Client: What surface of the target is the binder meant to cover?

Consultant: A patch of strands and neighbouring loops on a CheW-like domain-containing protein from Bacteroidota. All structures and binding effects here come from computation, not measurement.

Client: The target sequence is: MKSDNQILRERAVKNALKIDSKITVQEDSLSFLEFTLLSQKFAIDSSFATEVHFLKEITPIPGAPHFVSGVVFHRGKIVSVINLRSLFKMRERGLTDLNKFIILSYKEIYFGIIADSIIGITQKSTSAITPPPSTVDLKVSTFISGIFPDGVVLLDAKKLITSPEIIIK

The starting design, a 64-residue minibinder, is: MTEEERVRKIAESLEKKYKEHMGPDFFVKILPPDKNGNQRLAFMERIGDGKEKLLLIIIILKEN

Here is the predicted structure of the unmutated complex.
């Protein structure tokens, strides 16, 4: 009994001192960058997102897949840009100066995605996500890790970055 | 025009455009096709002593 009470008190003190860094206490509570594509909310593990910018001028690449908008030059790097609305076969809508450019990275690979708006950084639990039950296209569902109870669609950033259609190496 | 000629023209156009941003050490290399017949372009940078750095690979879909 004493050891259990001591453990609980020690956790309470550590929680008060390290609230923002106490991910291991809630091992499935992670930080996500939430954004929109049209009216649908999406999330991506924020550890993959390095920068958010206003949409830059994109250099088209003739012959690339239709969801590859092109490339941009950013901070001395050439970064490919993926239009997720096109990849997910969502309703077509033009790009405006209100669109945001999210730079993702994994193992020194950088690529960008275009968002219609940025909601922000949120903390969410992955313990209650469910498979995408109404995903129209099985190829698209490959890039979806699951759906949160509030309807936000969690993308698989690693699969996006390492997809054969955008193989960096 | 053959598929090889088409992809070569794309690579040349991209190389010219990106040399304006990256400088004279930038070039585009055409890689062998993947198993689906799509060619790949490698964006490269010369870093001296005959060494090359890979910057990015882009798939070019077969025009079929």
């Amino acid at each position: 009994m004493k050891s259990d009470n001591q453990i609980l008190r020690e956790r309470a003190v550590k929680n008060a001192l390290k609230i923002d860094s106490k991910i291991t206490v809630q091992e499935d509570s992670l930080s996500f960058l939430e954004f929109t594509l049209l009216s649908q909310k999406f999330a991506i593990d924020s550890s993959f997102a390095t920068e958010v910018h206003f949409l830059k001028e994109i250099t088209p690449i003739p012959g690339a897949p239709h969801f590859v908008s092109g490339v941009v030059f950013h901070r001395g790097k050439i970064v490919s840009v993926i239009n997720l609305r096109s990849l997910f076969k969502m309703r077509e809508r033009g790009l405006t100066d209100l669109n945001k450019f999210i730079i993702l990275s994994y193992k020194e690979i950088y690529f960008g995605i275009i968002a219609d708006s940025i909601i922000g950084i949120t903390q969410k639990s992955t313990s209650a996500i469910t498979p995408p039950p109404s995903t129209v296209d099985l190829k698209v569902s490959t890039f979806i890790s699951g759906i949160f109870p509030d309807g936000v669609v969690l993308l698989d950033a690693k699969k996006l970055i390492t997809s054969p259609e955008i193989i960096i190496k | 025009m053959t598929e090889e000629e088409r992809v070569r023209k794309i690579a040349e156009s991209l190389e010219k455009k990106y040399k304006e941003h990256m400088g004279p050490d930038f070039f585009v290399k055409i890689l062998p096709p993947d198993k689906n017949g799509n060619q790949r372009l490698a964006f490269m940078e010369r870093i001296g002593d005959g060494k090359e750095k890979l910057l990015l690979i882009i798939i070019i879909l077969k025009e079929n």

In the first trial, is binding impaired by L14K?

Consultant: Yes, it is predicted to be impaired. A charge replaces a hydrophobic side chain in the binder's helix. Neither version docks convincingly, so no contact explains the decline.

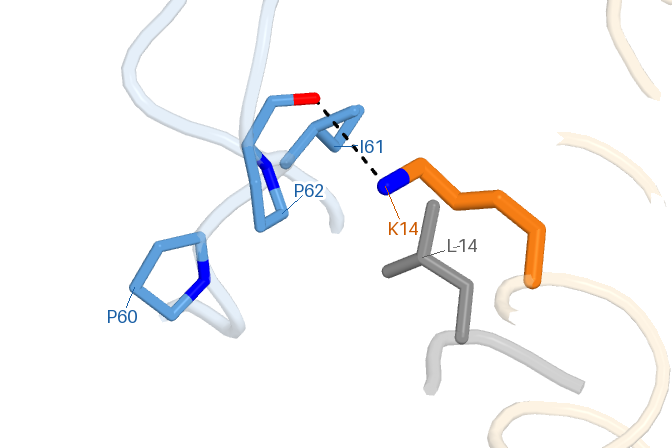
L14K near target Pro60, Ile61 and Pro62, with the old side chain gray, the new one orange and target residues blue. Dashes in these pictures mark polar contacts in a single prediction; the text goes by what most predictions agree on, which may be fewer bonds.

Client: Could H21K give the binder a tighter hold?

Consultant: No, the predicted hold stays similar. With histidine or lysine at this helix position, the binder's placement remains uncertain.

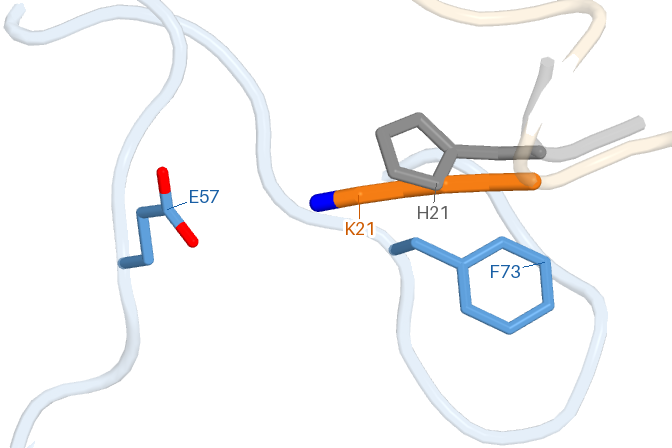
H21K with target Glu57 and Phe73.

Client: Should I expect L61H to boost binding?

Consultant: No, expect a decline. This puts a more polar ring in a binder loop, but there is no reliable pose to interpret.

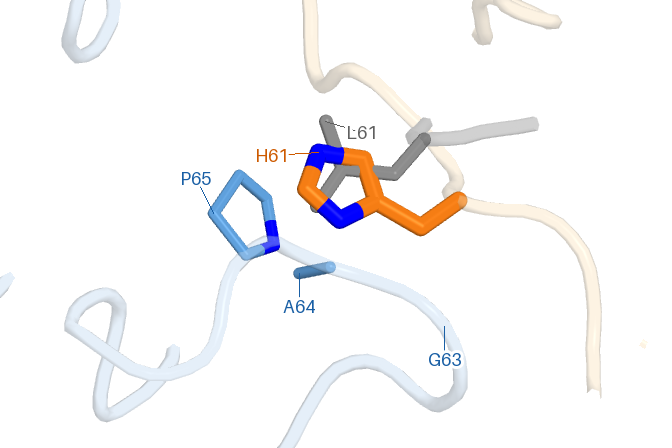
L61H with target Gly63, Ala64 and Pro65.

Client: Should L61K be avoided?

Consultant: Yes, predicted binding drops. The docking is still unresolved, though two polar replacements faring worse suggests that leucine's hydrophobicity matters here.

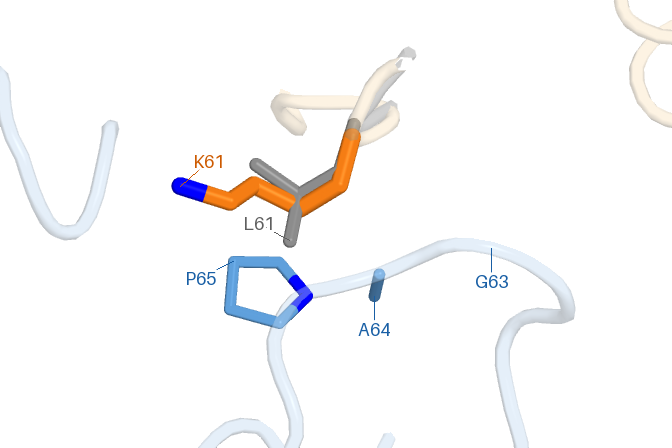
L61K with target Gly63, Ala64 and Pro65.

Client: Verdict on F43M?

Consultant: Neutral, as modelled. A flexible hydrophobic chain replaces the ring in the binder's second strand, without settling its position on the target.

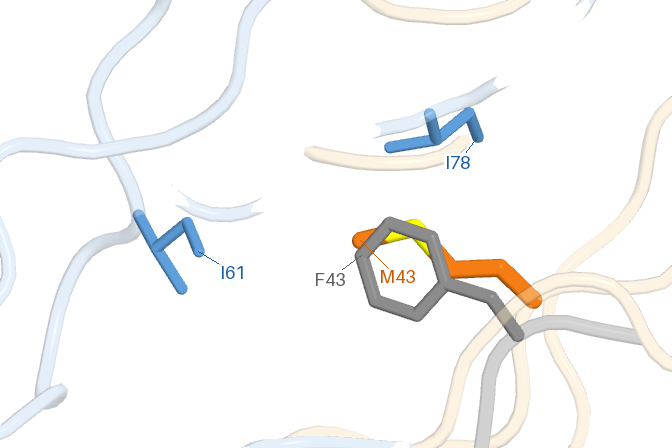
F43M with target Ile61 and Ile78.

Client: Is binding impaired by L54V?

Consultant: No, it's predicted to be preserved. This shortens a side chain in the binder's third strand, and neither version has trustworthy contacts.

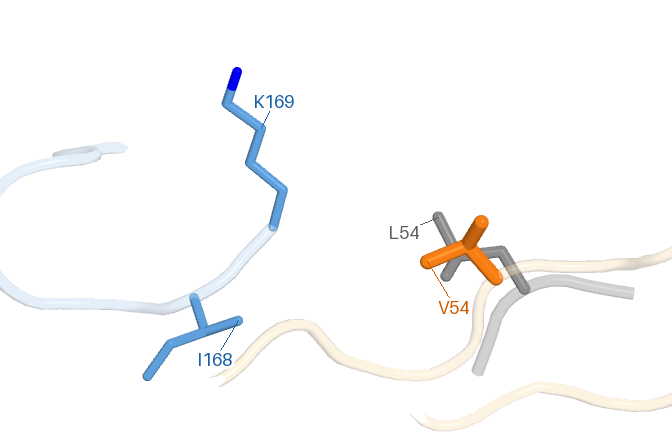
L54V with target Ile168 and Lys169.

Client: Could F43I tighten the hold?

Consultant: No, the predicted hold is looser. Since methionine is tolerated, isoleucine's branching near the backbone may fit poorly, but no dependable pose supports that. The starting design remains the current lead.

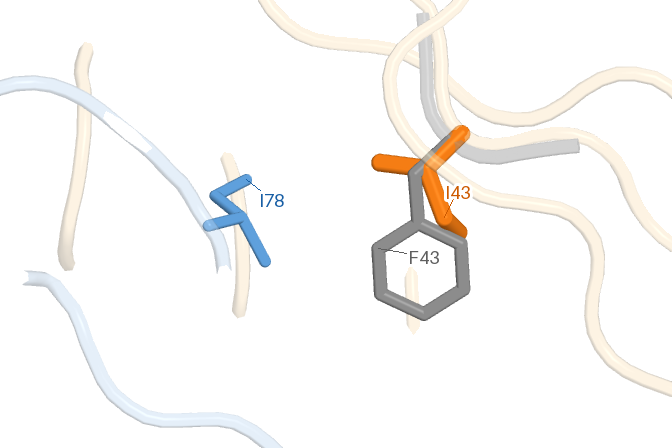
F43I with target Ile78, the old binder laid onto the new pose.

Client: Should I expect I57V to boost binding?

Consultant: Yes, a boost is predicted. The binder now has a credible pose, with Val57 in its third strand resting against target Ile168. Valine keeps the branched shape that suits a strand, and one carbon fewer may ease the fit. This becomes the current lead.

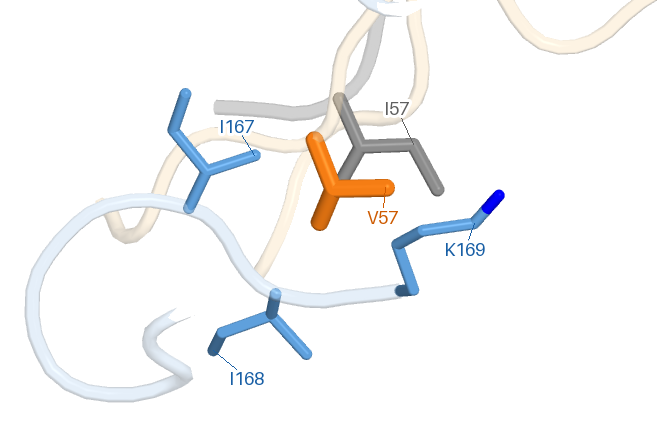
I57V with target Ile167, Ile168 and Lys169.

Client: Should Y18V be avoided?

Consultant: No, it boosts predicted binding greatly. Tyr18 in the binder's helix lies against target Thr59, Val71 and Phe73. Valine keeps only Phe73, but binder Leu14 now reaches target Ile61. I infer that the bulky ring keeps the helix from seating well. The current lead is now I57V/Y18V.

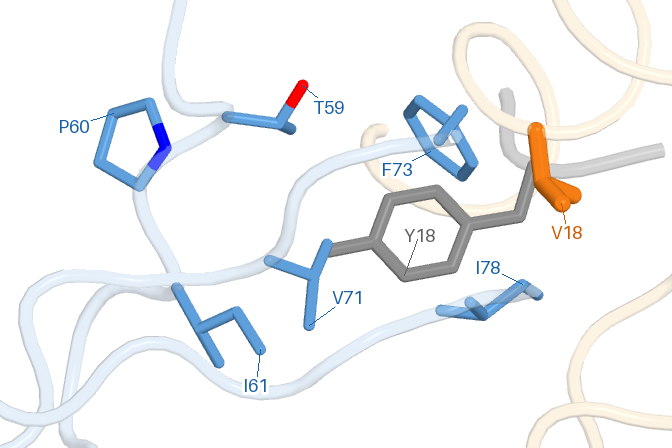
Y18V with target Thr59, Ile61, Val71 and Phe73.

Client: Verdict on H21K in this new background?

Consultant: Neutral again in the prediction. Lysine keeps histidine's contact with target Phe73 and adds a salt bridge to target Glu57, while binder Leu56 gains contact with target Ile78. Water may compete with the salt bridge enough to cancel its benefit. The current lead keeps His21.

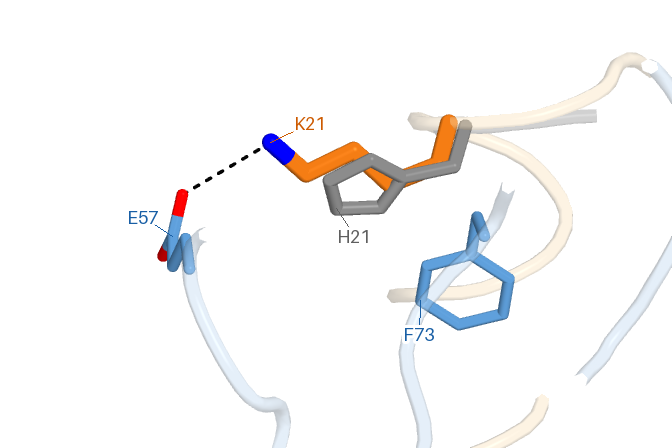
H21K with target Glu57 and Phe73.

Client: Is binding impaired by L61R?

Consultant: Yes, modelled binding is impaired. Both residues touch target Pro65 and make a backbone-to-backbone hydrogen bond with target Gly63, so the contacts don't explain it. Together with the histidine and lysine results, it suggests that a nonpolar side chain suits the proline ring better.

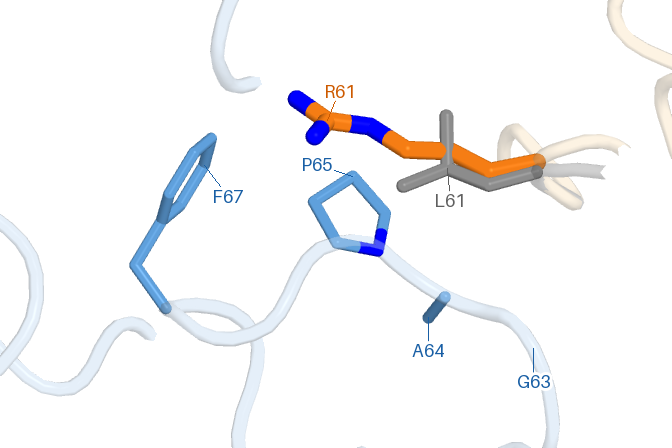
L61R with target Gly63, Ala64, Pro65 and Phe67.

Client: Could L56Y give a tighter hold?

Consultant: No, a looser one is predicted. Leu56, in the binder's third strand, sits against target Ser80. Tyrosine keeps that contact and adds a hydrogen bond to the serine, but binder Phe43 loses target Ile61. The rigid ring may push the binder's sheet out of place.

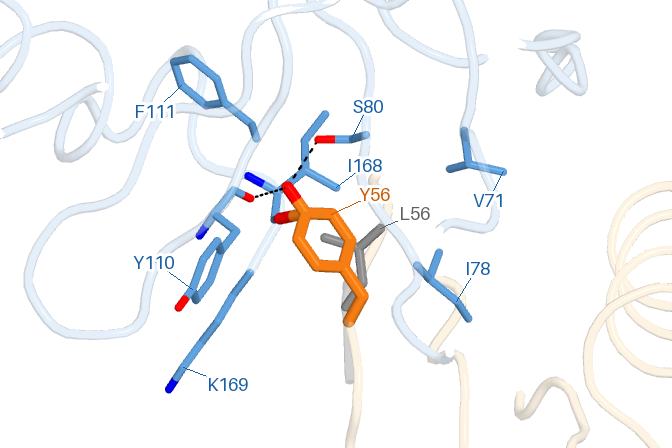
L56Y with target Val71, Ile78 and Ser80.

Client: Should I expect L14E to boost binding?

Consultant: No, expect a steep decline. Binder Leu14 rests on target Ile61, and with glutamate there the whole pose becomes unreliable. Lysine also fares worse at this position, so either charge is probably costly against that hydrophobic side chain.

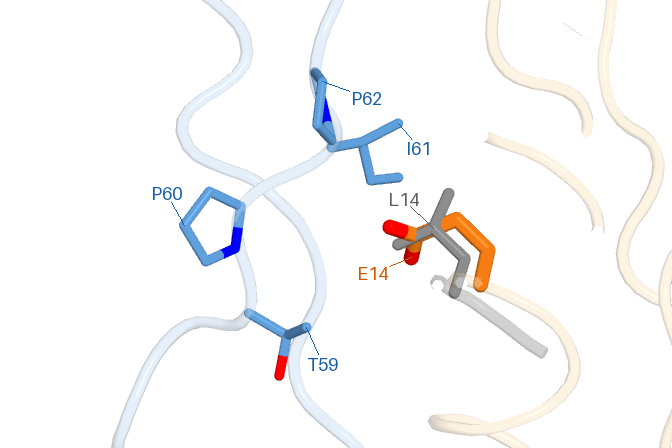
L14E with target Thr59, Pro60, Ile61 and Pro62.

Client: Should I60N be avoided?

Consultant: Yes, computed binding drops. Ile60, in the binder's loop, lies against target Gly63, whereas asparagine only grazes Gly63 and Ala64. The smaller, polar side chain seems to cover this stretch poorly.

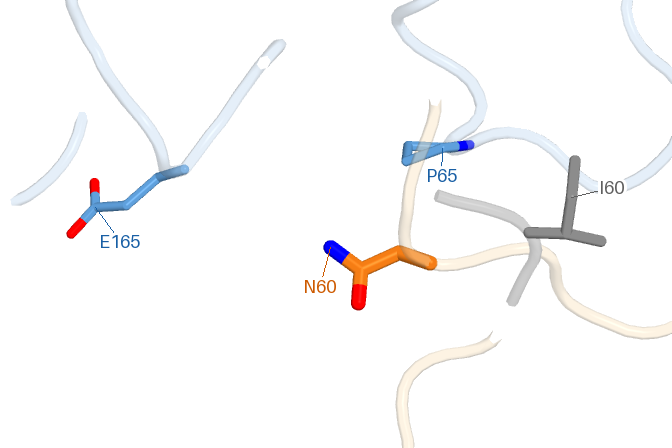
I60N with target Pro65 and Glu165, the old binder laid onto the new pose.

Client: Verdict on I10F?

Consultant: Strongly detrimental, by the prediction. Both side chains reach from the binder's helix to target Pro62, so the contacts leave the loss unexplained. The ring may simply be too bulky.

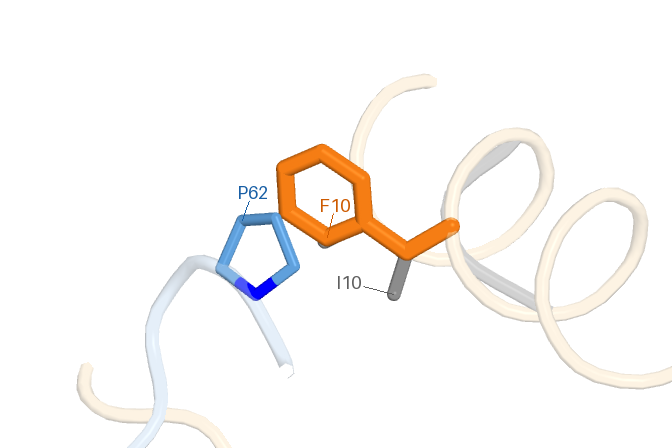
I10F with target Pro62.

Client: Is binding impaired by L56M?

Consultant: No, it's predicted to be preserved. Methionine keeps leucine's contact with target Ser80 and also reaches Val71, Ile78 and Val79, for no net gain. Its flexibility may let it fit where tyrosine is awkward. The current lead keeps Leu56.

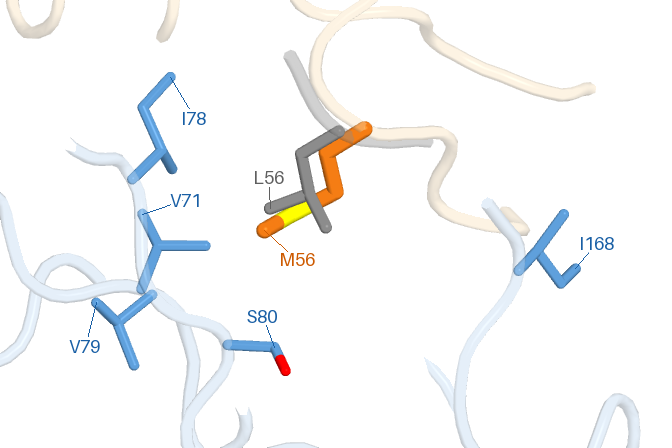
L56M with target Val71, Ile78, Val79 and Ser80.

Client: Could I59P give a tighter hold?

Consultant: Yes, a tighter hold is predicted. At the end of the binder's third strand, Ile59 touches target Ile168, while proline lies against target Pro65 instead. Its ring may fit well there and steady the backbone leading into the binder's loop. This replacement is carried forward.

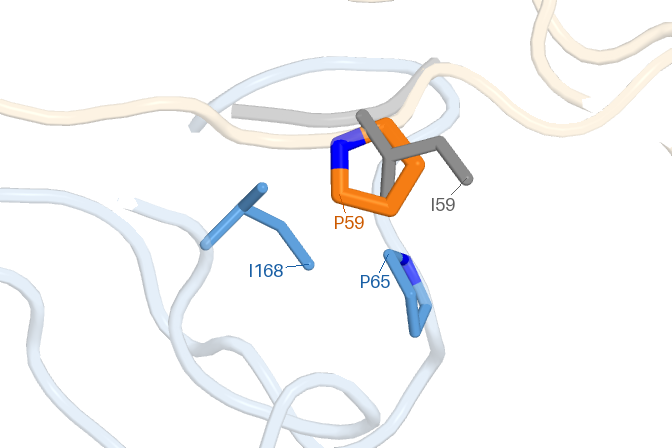
I59P with target Pro65 and Ile168.

Client: Which design comes out best overall?

Consultant: Y18V/I57V/I59P, with a confidently modelled interface and far better predicted binding than the start. Its sequence is: MTEEERVRKIAESLEKKVKEHMGPDFFVKILPPDKNGNQRLAFMERIGDGKEKLLLVIPILKEN

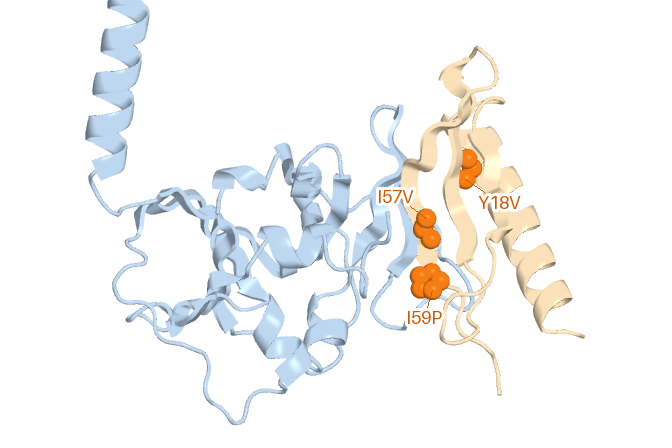
The whole final complex, with the target pale blue, the binder pale orange and the side chains that differ from the start as orange spheres.

Client: So what does this target want from a binder?

Consultant: The predictions favor well-fitting, mostly nonpolar side chains. From the binder's helix, Ile10 meets target Pro62, Leu14 meets Ile61, and a small Val18 meets Phe73. Binder His21 and Met22 also touch Phe73, with Met22 extending to Gly76, Lys77 and Ile78, while binder Lys17 rests on Thr59.

From the binder's sheet, Phe43 covers target Ile61 and Ile78, Ile58 joins it on Ile61, leucine or methionine at 56 covers Ser80, and Val57 meets Ile168. Binder Pro59, Ile60 and Leu61 line the target's loop from Gly63 to Pro65, with Leu61 supplying a backbone hydrogen bond. Binder positions 17, 22 and 58 are untested, so their preferences are unknown.

The predictions argue against aromatic bulk at binder positions 10, 18 and 56, charge at 14, polar replacements at 60 and 61, and, less certainly, isoleucine at 43. Neither the added salt bridge nor the added hydrogen bond improves predicted binding, so fit appears to matter more here than extra contacts.